# A nanobody against an archaeal methyltransferase domain

The target is an archaeal protein containing the DNA-binding domain of a methylated-DNA-[protein]-cysteine S-methyltransferase, and the sequence used here may cover just one domain.

Target sequence: MKHKTQFERDVLVATYRIPKGKLSTYKRIAMKIGRPKAYRAVANALHKNPLWPIIPCHRVVSSDGSFSGPKKGANARRNSLEKEGIPIIDGKAKITSQTLF

Starting nanobody (VHH): EVQLVESGGRLVRTGGSLRLSCAASGFTSNFFALGWFRQAPGKEREVVAAILRIIGHRWHADFVKGRFTISRDNAKNTVYLQMNSLKPEDTAVYYCAAVYSYSKSGGERIFYWGQGTQVTVSS

Here is the predicted structure of the unmutated complex.
Amino acid sequence: MKHKTQFERDVLVATYRIPKGKLSTYKRIAMKIGRPKAYRAVANALHKNPLWPIIPCHRVVSSDGSFSGPKKGANARRNSLEKEGIPIIDGKAKITSQTLF
Amino acid sequence: EVQLVESGGRLVRTGGSLRLSCAASGFTSNFFALGWFRQAPGKEREVVAAILRIIGHRWHADFVKGRFTISRDNAKNTVYLQMNSLKPEDTAVYYCAAVYSYSKSGGERIFYWGQGTQVTVSS
Repeated sequence: MKHKTQFERDVLVATYRIPKGKLSTYKRIAMKIGRPKAYRAVANALHKNPLWPIIPCHRVVSSDGSFSGPKKGANARRNSLEKEGIPIIDGKAKITSQTLF
Repeated sequence: EVQLVESGGRLVRTGGSLRLSCAASGFTSNFFALGWFRQAPGKEREVVAAILRIIGHRWHADFVKGRFTISRDNAKNTVYLQMNSLKPEDTAVYYCAAVYSYSKSGGERIFYWGQGTQVTVSS
């Protein structure tokens, strides 16, 4: 019980640190919090994020740049990330060494 | 029981300033965030600014950056919102909130809200 709560908190804190103009991936967040295999659980925690846009879950994408989850929420996150200056190509975020956090 | 009481809302002219206060009681320091939300008539409630306890950071929405500043006086258990350069678009009921990052089954709320205080900005 405490471990589940701490995991979700760690995901939110790691996501908060992603600056505007940068992005990360569920896999990288999982690695940063010491849970490298838990990237699906990271995605689930971020899709339940009660603190958007304070916790900028729109800055976290799949490793190929795709936006996971239901279409409506995925579109909103894509639009928000694009407004922050991340190029969107064929519906996917362009991941570069300069933008990857 | 968590209680949040806002005060300081009033009518001000465009370009004016106003400071909102939120007296907080009945909770421990295990919250994730303390913050200010607002709701204009016919619109969804939106977050304005927050203090994130674990990180110690102050967060402000882009639409208020440079104009509004959140602060906290721990000795008085009071959260403030300093509002400068007010615009008619800032007209809303402003709510103080304590926010928790999770909810247990059958238990804790994620949000605790104050009653709200009306801010009206006229030309």

Residues are numbered sequentially along each chain, without an antibody numbering scheme. The site combines a helical face bearing E8, R9, L12, V13 and Y16 with a nonpolar loop bearing P50, L51, P53, I54 and I55.

At the start, binder F32 in CDR1 spans target L12, L51 and I55. CDR2 reaches from target R9 past Y16 to the loop, which CDR3 meets at P50 and L51. In the binder's framework, V47 rests on target I54 and D62 forms a salt bridge with target K20.

Each trial alters the working design, the best one so far. All structures and effects on binding come from computation, with no experimental measurement.

## Trial 1: L52->Y, W59->I, S101->E

With L52->Y, W59->I and S101->E, the nanobody is predicted to bind far more weakly. In the working design, binder L52 lies against target Y16 and I54, binder W59 covers target P53 and I54, and binder S101 only grazes the site. The variant cannot be placed reliably. Reshaping two CDR2 residues may spoil their shared fit to the loop.

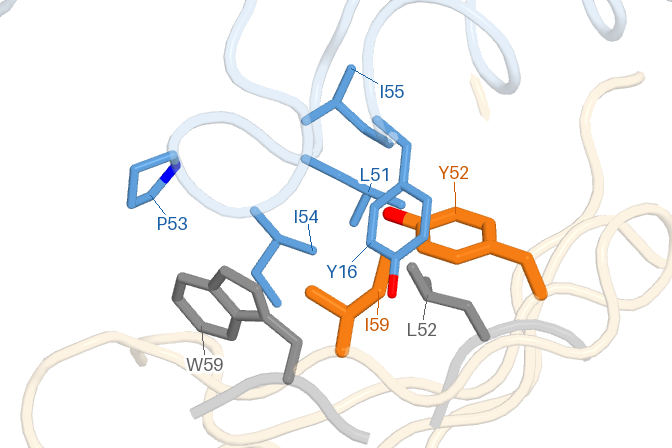
L52->Y and W59->I, with old side chains gray, new ones orange, and target Y16, L51, P53, I54 and I55 blue. Only one of the repeated predictions is pictured each time, with dashes for its possible hydrogen bonds; the text counts only contacts that most of the models share.

## Trial 2: Y102->V

The CDR3 change Y102->V leaves predicted affinity about the same. The tyrosine skims target T5 and E8, whereas valine settles against L12 and P50. Hydrogen bonds also appear from the binder's N30 backbone to target R9 and from binder S103 to target E8. The added contacts bring no clear benefit, and the change is not kept.

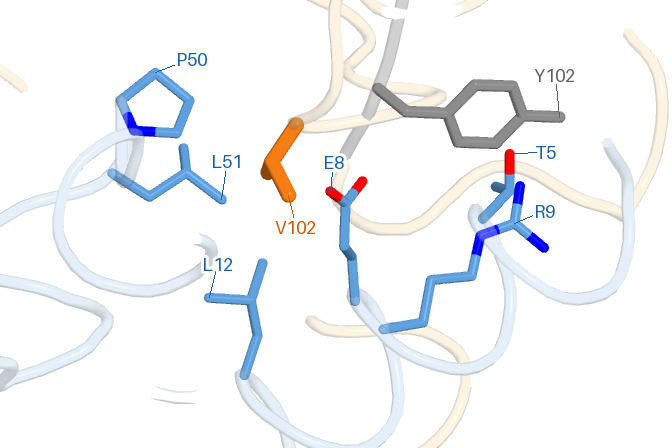
Y102->V beside target T5, E8, L12 and P50.

## Trial 3: I55->M, V99->Y, Y102->S

A variant carrying I55->M, V99->Y and Y102->S is predicted to bind about as well as the working design. Methionine preserves isoleucine's packing against target V13 and Y16. In a shifted pose, binder Y99 reaches target P50 as well as L51, binder F111 meets L51, and binder S102 has no lasting partner. The starting sequence remains the working design.

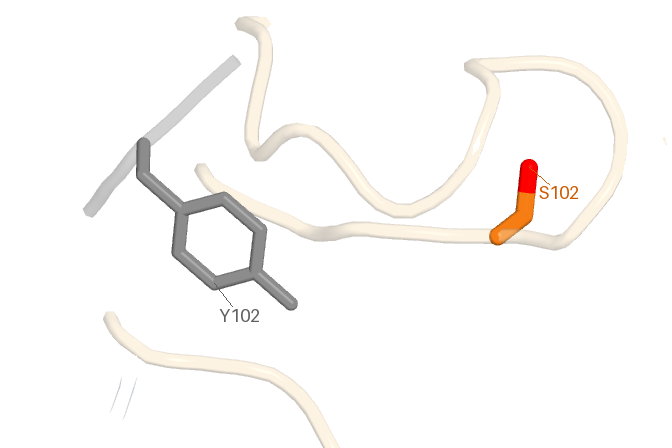
Y102->S, with the old binder overlaid on the new pose and no target residue near enough to draw.

## Trial 4: F32->E

Predicted affinity decreases sharply with F32->E. The phenyl ring bridges helix and loop through target L12, L51 and I55, and with glutamate in its place no dependable pose emerges. The likely reason is that a carboxylate must give up water to enter this nonpolar patch and finds no partner there in return.

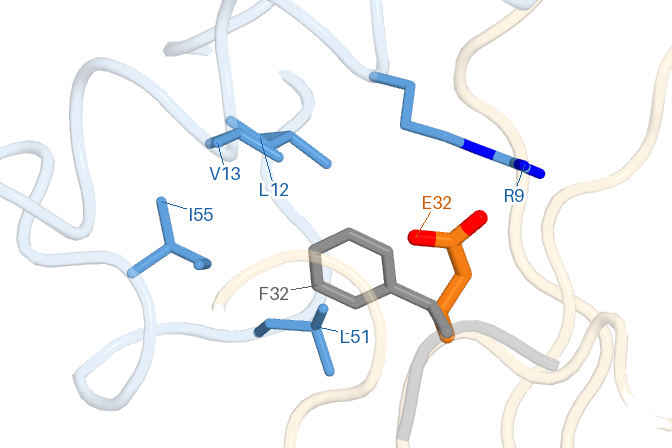
F32->E overlaid on the earlier pose, near target L12, L51 and I55.

## Trial 5: H57->D

After the CDR2 change H57->D, the nanobody is predicted to bind more tightly. Histidine and aspartate both lie against target Y16 and hydrogen-bond to it, so these contacts do not explain the gain. A carboxylate may simply be the better acceptor for the tyrosine hydroxyl. D57 is carried forward in the working design.

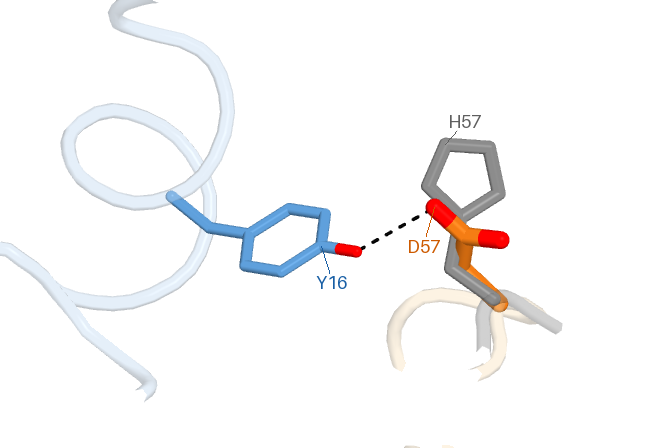
H57->D beside target Y16.

## Trial 6: F32->Y, D57->Y, S101->R

Combining F32->Y, D57->Y and S101->R gives a design predicted to bind far worse. Its position on the target is uncertain, but the old contacts suggest several possible costs. A hydroxyl is added at the nonpolar patch, a bulky ring replaces the aspartate bonded to target Y16, and a positive charge arrives near target R9.

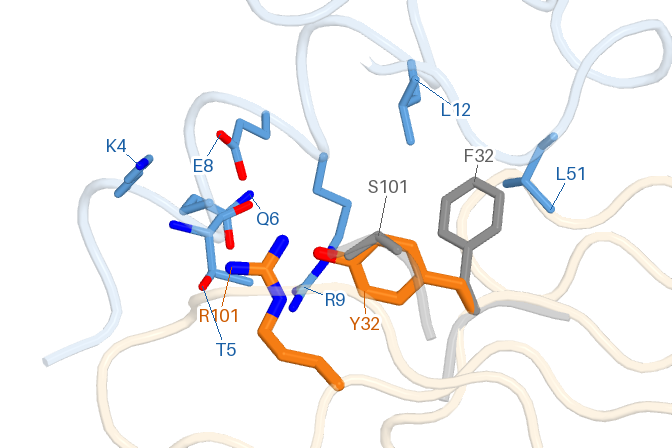
F32->Y and S101->R overlaid on the earlier pose, with target E8, R9, L12 and L51.

## Trial 7: I55->T, R58->Y, S101->E

The changes I55->T, R58->Y and S101->E greatly decrease predicted affinity. Threonine retains contact with target V13 and Y16, tyrosine finds no steady partner, and glutamate gains a salt bridge to target R9. However, the pose shifts, and binder Y102 loses the contacts it makes in the working design with target L12, K48 and the A45 backbone. These losses, or threonine's smaller nonpolar surface, may outweigh the new ion pair.

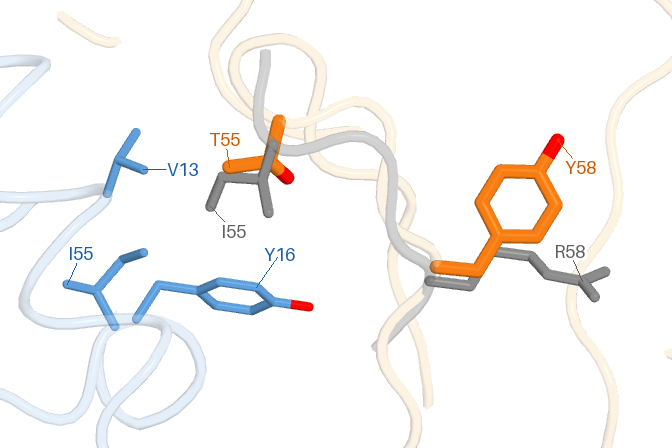
I55->T and R58->Y with target V13, Y16 and I55.

## Trial 8: F32->Y, V99->L, Y102->K

The nanobody with F32->Y, V99->L and Y102->K is predicted to bind more weakly. In the working design, binder Y102 lies against target E8, L12, K48 and P50 and hydrogen-bonds to the A45 backbone. Lysine keeps none of this. As the binder shifts, its residue 32 leaves the patch around target L12 for P50, while its L99 touches both P50 and L51. Either aromatic position could account for the decline.

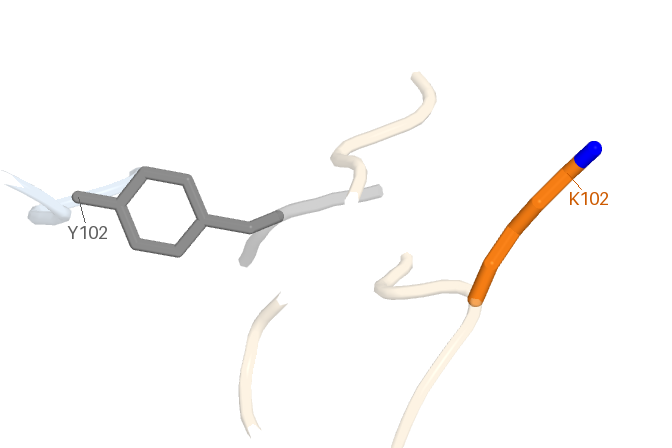
Y102->K, with the old binder overlaid on the new pose and no target residue in drawing range.

## Trial 9: R53->L, R58->L, Y102->V

Predicted affinity decreases steeply with R53->L, R58->L and Y102->V. Neither arginine has much contact with the target, nor does either leucine. The pose moves, leaving valine just brushing target T5, although binder R109 gains a salt bridge to target E8. Valine alone is neutral in trial 2, so the cost may reflect the fuller contacts Y102 now makes or an indirect role for the arginines.

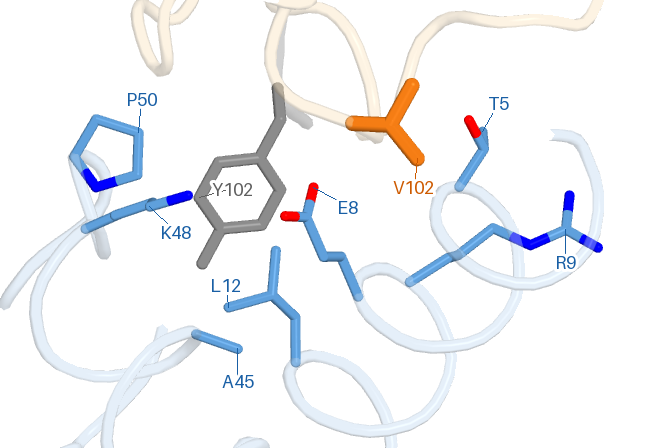
Y102->V with target T5, E8, L12, A45, K48 and P50.

## Trial 10: D57->I, V99->Y, Y102->R

With D57->I, V99->Y and Y102->R, the design is predicted to bind worse. Isoleucine still touches target Y16, but its side chain cannot form the hydrogen bond. Binder residue 99 trades target L51 for P50, and the new arginine holds no stable contact. The shifted pose also breaks the salt bridge from binder D62 to target K20, so several losses may contribute.

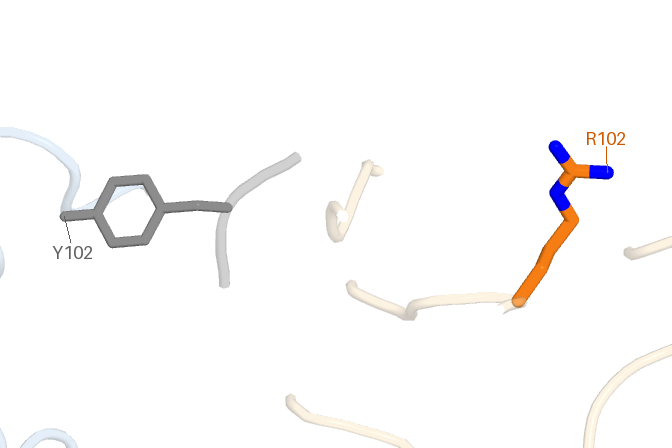
Y102->R, with the old binder overlaid on the new pose and no target residue close enough to show.

## Trial 11: L52->W, I54->Q, I55->M

The CDR2 changes L52->W, I54->Q and I55->M yield a variant predicted to bind much more weakly. The original residues lie along target R9, V13, Y16 and I54, and no trustworthy pose is found for their replacements. Since methionine is tolerated in trial 3, crowding by tryptophan or the polarity of glutamine seems the likelier cause.

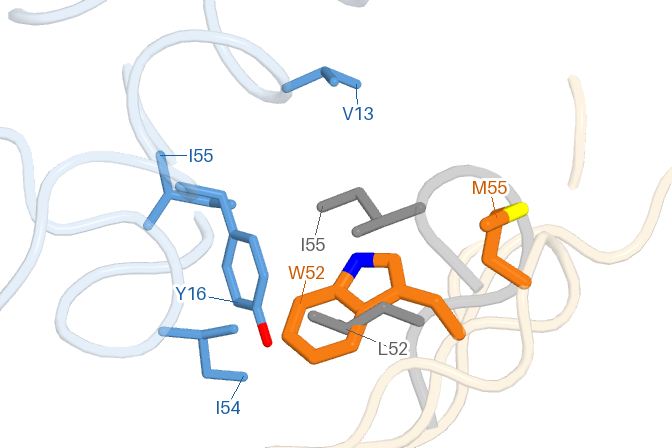
L52->W and I55->M overlaid on the earlier pose, with target V13, Y16, I54 and I55.

## Trial 12: D57->N, R58->Y, Y102->R

A large decrease in predicted affinity follows D57->N, R58->Y and Y102->R. The changes remove the carboxylate bonded to target Y16, an arginine that skims the same residue, and the ring lying between target L12 and P50. The variant has no well-defined placement, so its contacts cannot show which loss matters most.

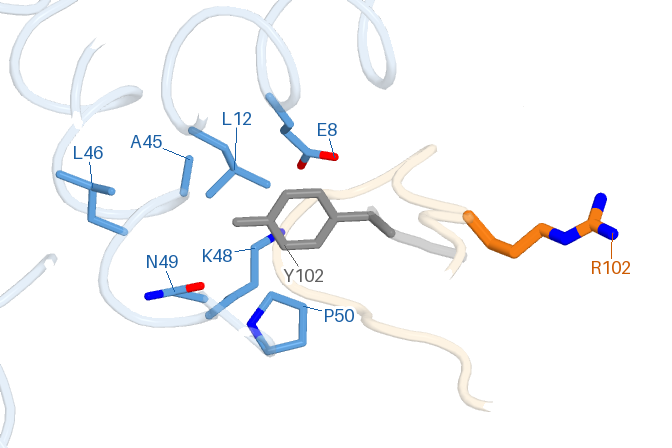
Y102->R overlaid on the earlier pose, among target E8, L12, A45, K48 and P50.

## Trial 13: L52->M, W59->M, K104->S

Given L52->M, W59->M and K104->S, the nanobody is predicted to bind far worse. Binder residue 52 moves from target Y16 and I54 to R9, and binder M59 lies against target Y16, I54 and I55. The serine makes only glancing contact, and binder D57 loses its hydrogen bond. Methionine is nonpolar too, which suggests that shape matters at these CDR2 positions.

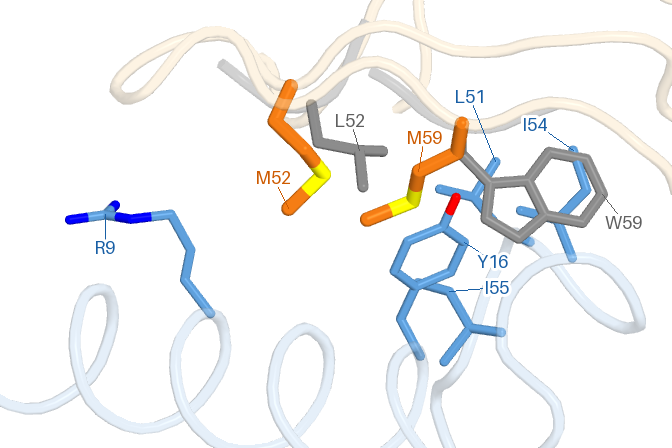
L52->M and W59->M, with the old binder overlaid on the new pose, near target R9, Y16, I54 and I55.

## Trial 14: L52->D, I110->M, F111->Y

Together, L52->D, I110->M and F111->Y decrease predicted affinity by a wide margin. Binder L52 normally sits against target Y16 and I54, while binder I110 and F111 rest on target P50. The variant finds no convincing pose. Burying a charge in place of leucine is a plausible cause, though the CDR3 changes may share the blame.

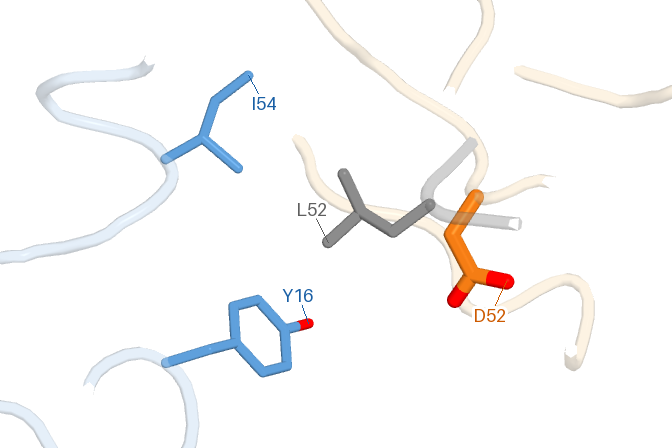
L52->D overlaid on the earlier pose, beside target Y16 and I54.

## Trial 15: Y102->I

Predicted affinity is essentially unchanged by Y102->I. Isoleucine gives up the hydrogen bond to target A45 and the contact with K48, but fits against E8, L12, A45 and P50. The binder's Y100 backbone also gains a hydrogen bond to target R9. Neither the ring nor the hydroxyl appears essential, although the working design keeps its tyrosine.

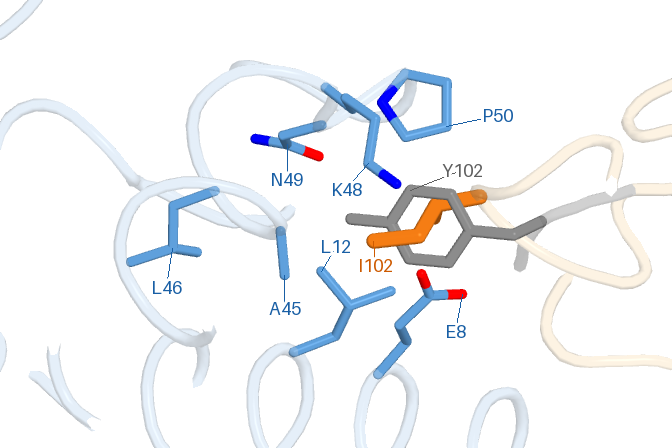
Y102->I among target E8, L12, A45, K48 and P50.

## Trial 16: L52->F, W59->I, Y102->H

The variant with L52->F, W59->I and Y102->H is predicted to bind far more weakly. It adopts a different pose, with phenylalanine against target R9, L12, V13 and L51, away from leucine's former partners. Isoleucine meets target Y16, I54 and I55, and histidine has no persistent contact. This new nonpolar packing appears to be a poor substitute for the original fit.

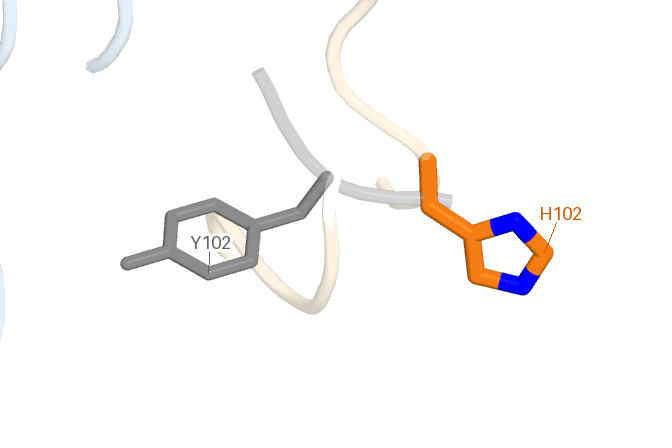
Y102->H, with the old binder overlaid on the new pose and no target residue near enough to appear.

## Trial 17: F32->L, Y100->S, Y102->V

Predicted affinity decreases with F32->L, Y100->S and Y102->V. Where phenylalanine spans target L12, L51 and I55, leucine merely grazes P50 in a shifted pose. Valine keeps none of tyrosine's contacts, and binder residue 100 has no steady partner before or after. Leucine may be too small to replace the ring, but its effect is not isolated.

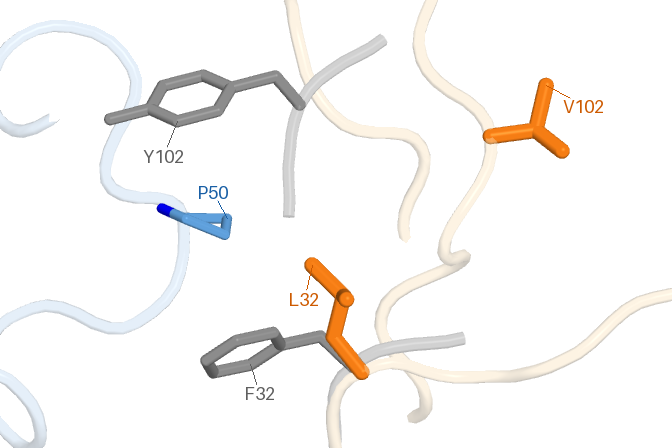
F32->L and Y102->V, with the old binder overlaid on the new pose, and target P50.

## Trial 18: A50->G, K104->I, I110->L

With A50->G, K104->I and I110->L, the design is predicted to bind much worse. Binder A50 lightly touches target I54, binder K104 has no regular contact, and binder I110 rests on target P50. These modest contacts do not explain so large a loss, and the variant cannot be placed with confidence. Glycine may loosen the CDR2 backbone.

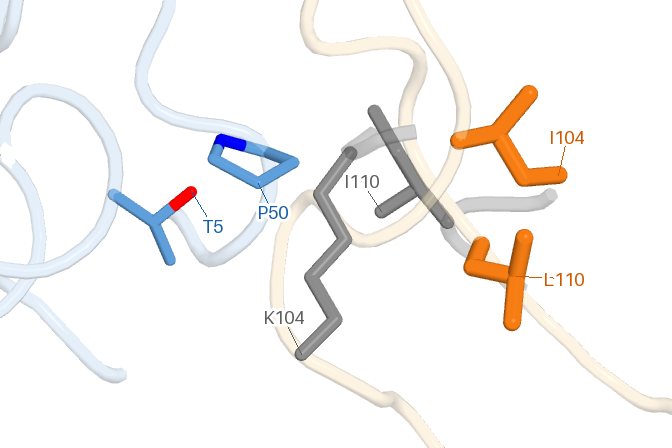
K104->I and I110->L overlaid on the earlier pose, with target T5 and P50.

## Trial 19: I54->F, G106->S, R109->Y

With I54->F, G106->S and R109->Y, the nanobody is predicted to bind better. Binder I54 reaches only target R9, whereas phenylalanine spreads across R9, L12 and V13. Tyrosine meets target P50 where arginine has no steady partner, and binder residue 106 stays off the interface. The pose shifts, parting binder V99 from target L51 and binder Y102 from target E8 and L12. The new rings plausibly more than repay those losses, though neither can be credited alone. All three changes are kept.

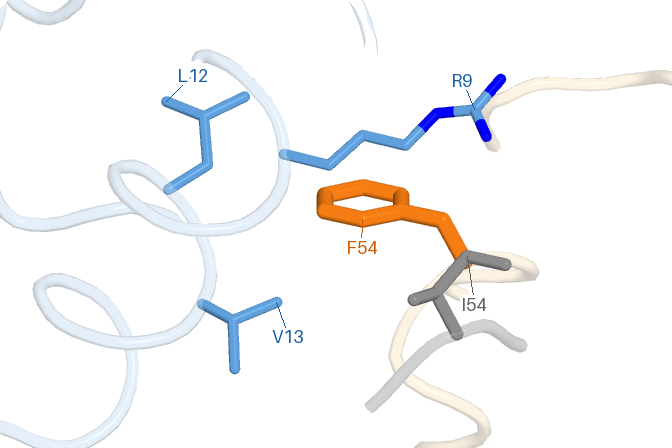
I54->F against target R9, L12 and V13.

## The final design

The best design carries I54->F, H57->D, G106->S and R109->Y. It is predicted to bind far more tightly than the starting nanobody, and its interface is modelled with moderate confidence.

Final sequence: EVQLVESGGRLVRTGGSLRLSCAASGFTSNFFALGWFRQAPGKEREVVAAILRFIGDRWHADFVKGRFTISRDNAKNTVYLQMNSLKPEDTAVYYCAAVYSYSKSSGEYIFYWGQGTQVTVSS

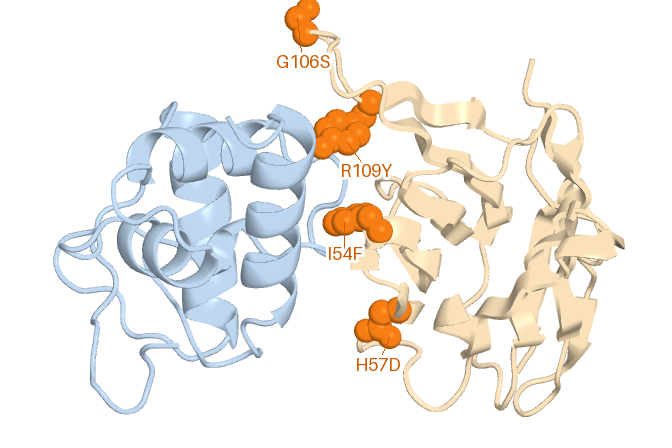
The final complex, with the target pale blue, the binder pale orange and side chains that differ from the start as orange spheres.

## What this target wants from a binder

The predictions favor closely fitted nonpolar side chains across both helix and loop. Binder F32 covers target L12 and L51, binder F54 and I55 follow the helix from R9 to Y16, and binder V47, L52 and W59 gather around target I54. Rings at binder positions 109 and 111 meet target P50. Acidic residues supply the polar links, from binder D57 to target Y16 and from binder D62 to target K20. There is some latitude at binder position 102, where isoleucine does about as well as tyrosine.

The clearest thing to avoid is a negative charge at binder position 32, and combinations placing tyrosine or leucine there also lower predicted affinity. So does every variant replacing binder L52, W59 or D57, although each carries other changes too. The predictions favor keeping that core and extending aromatic packing around it.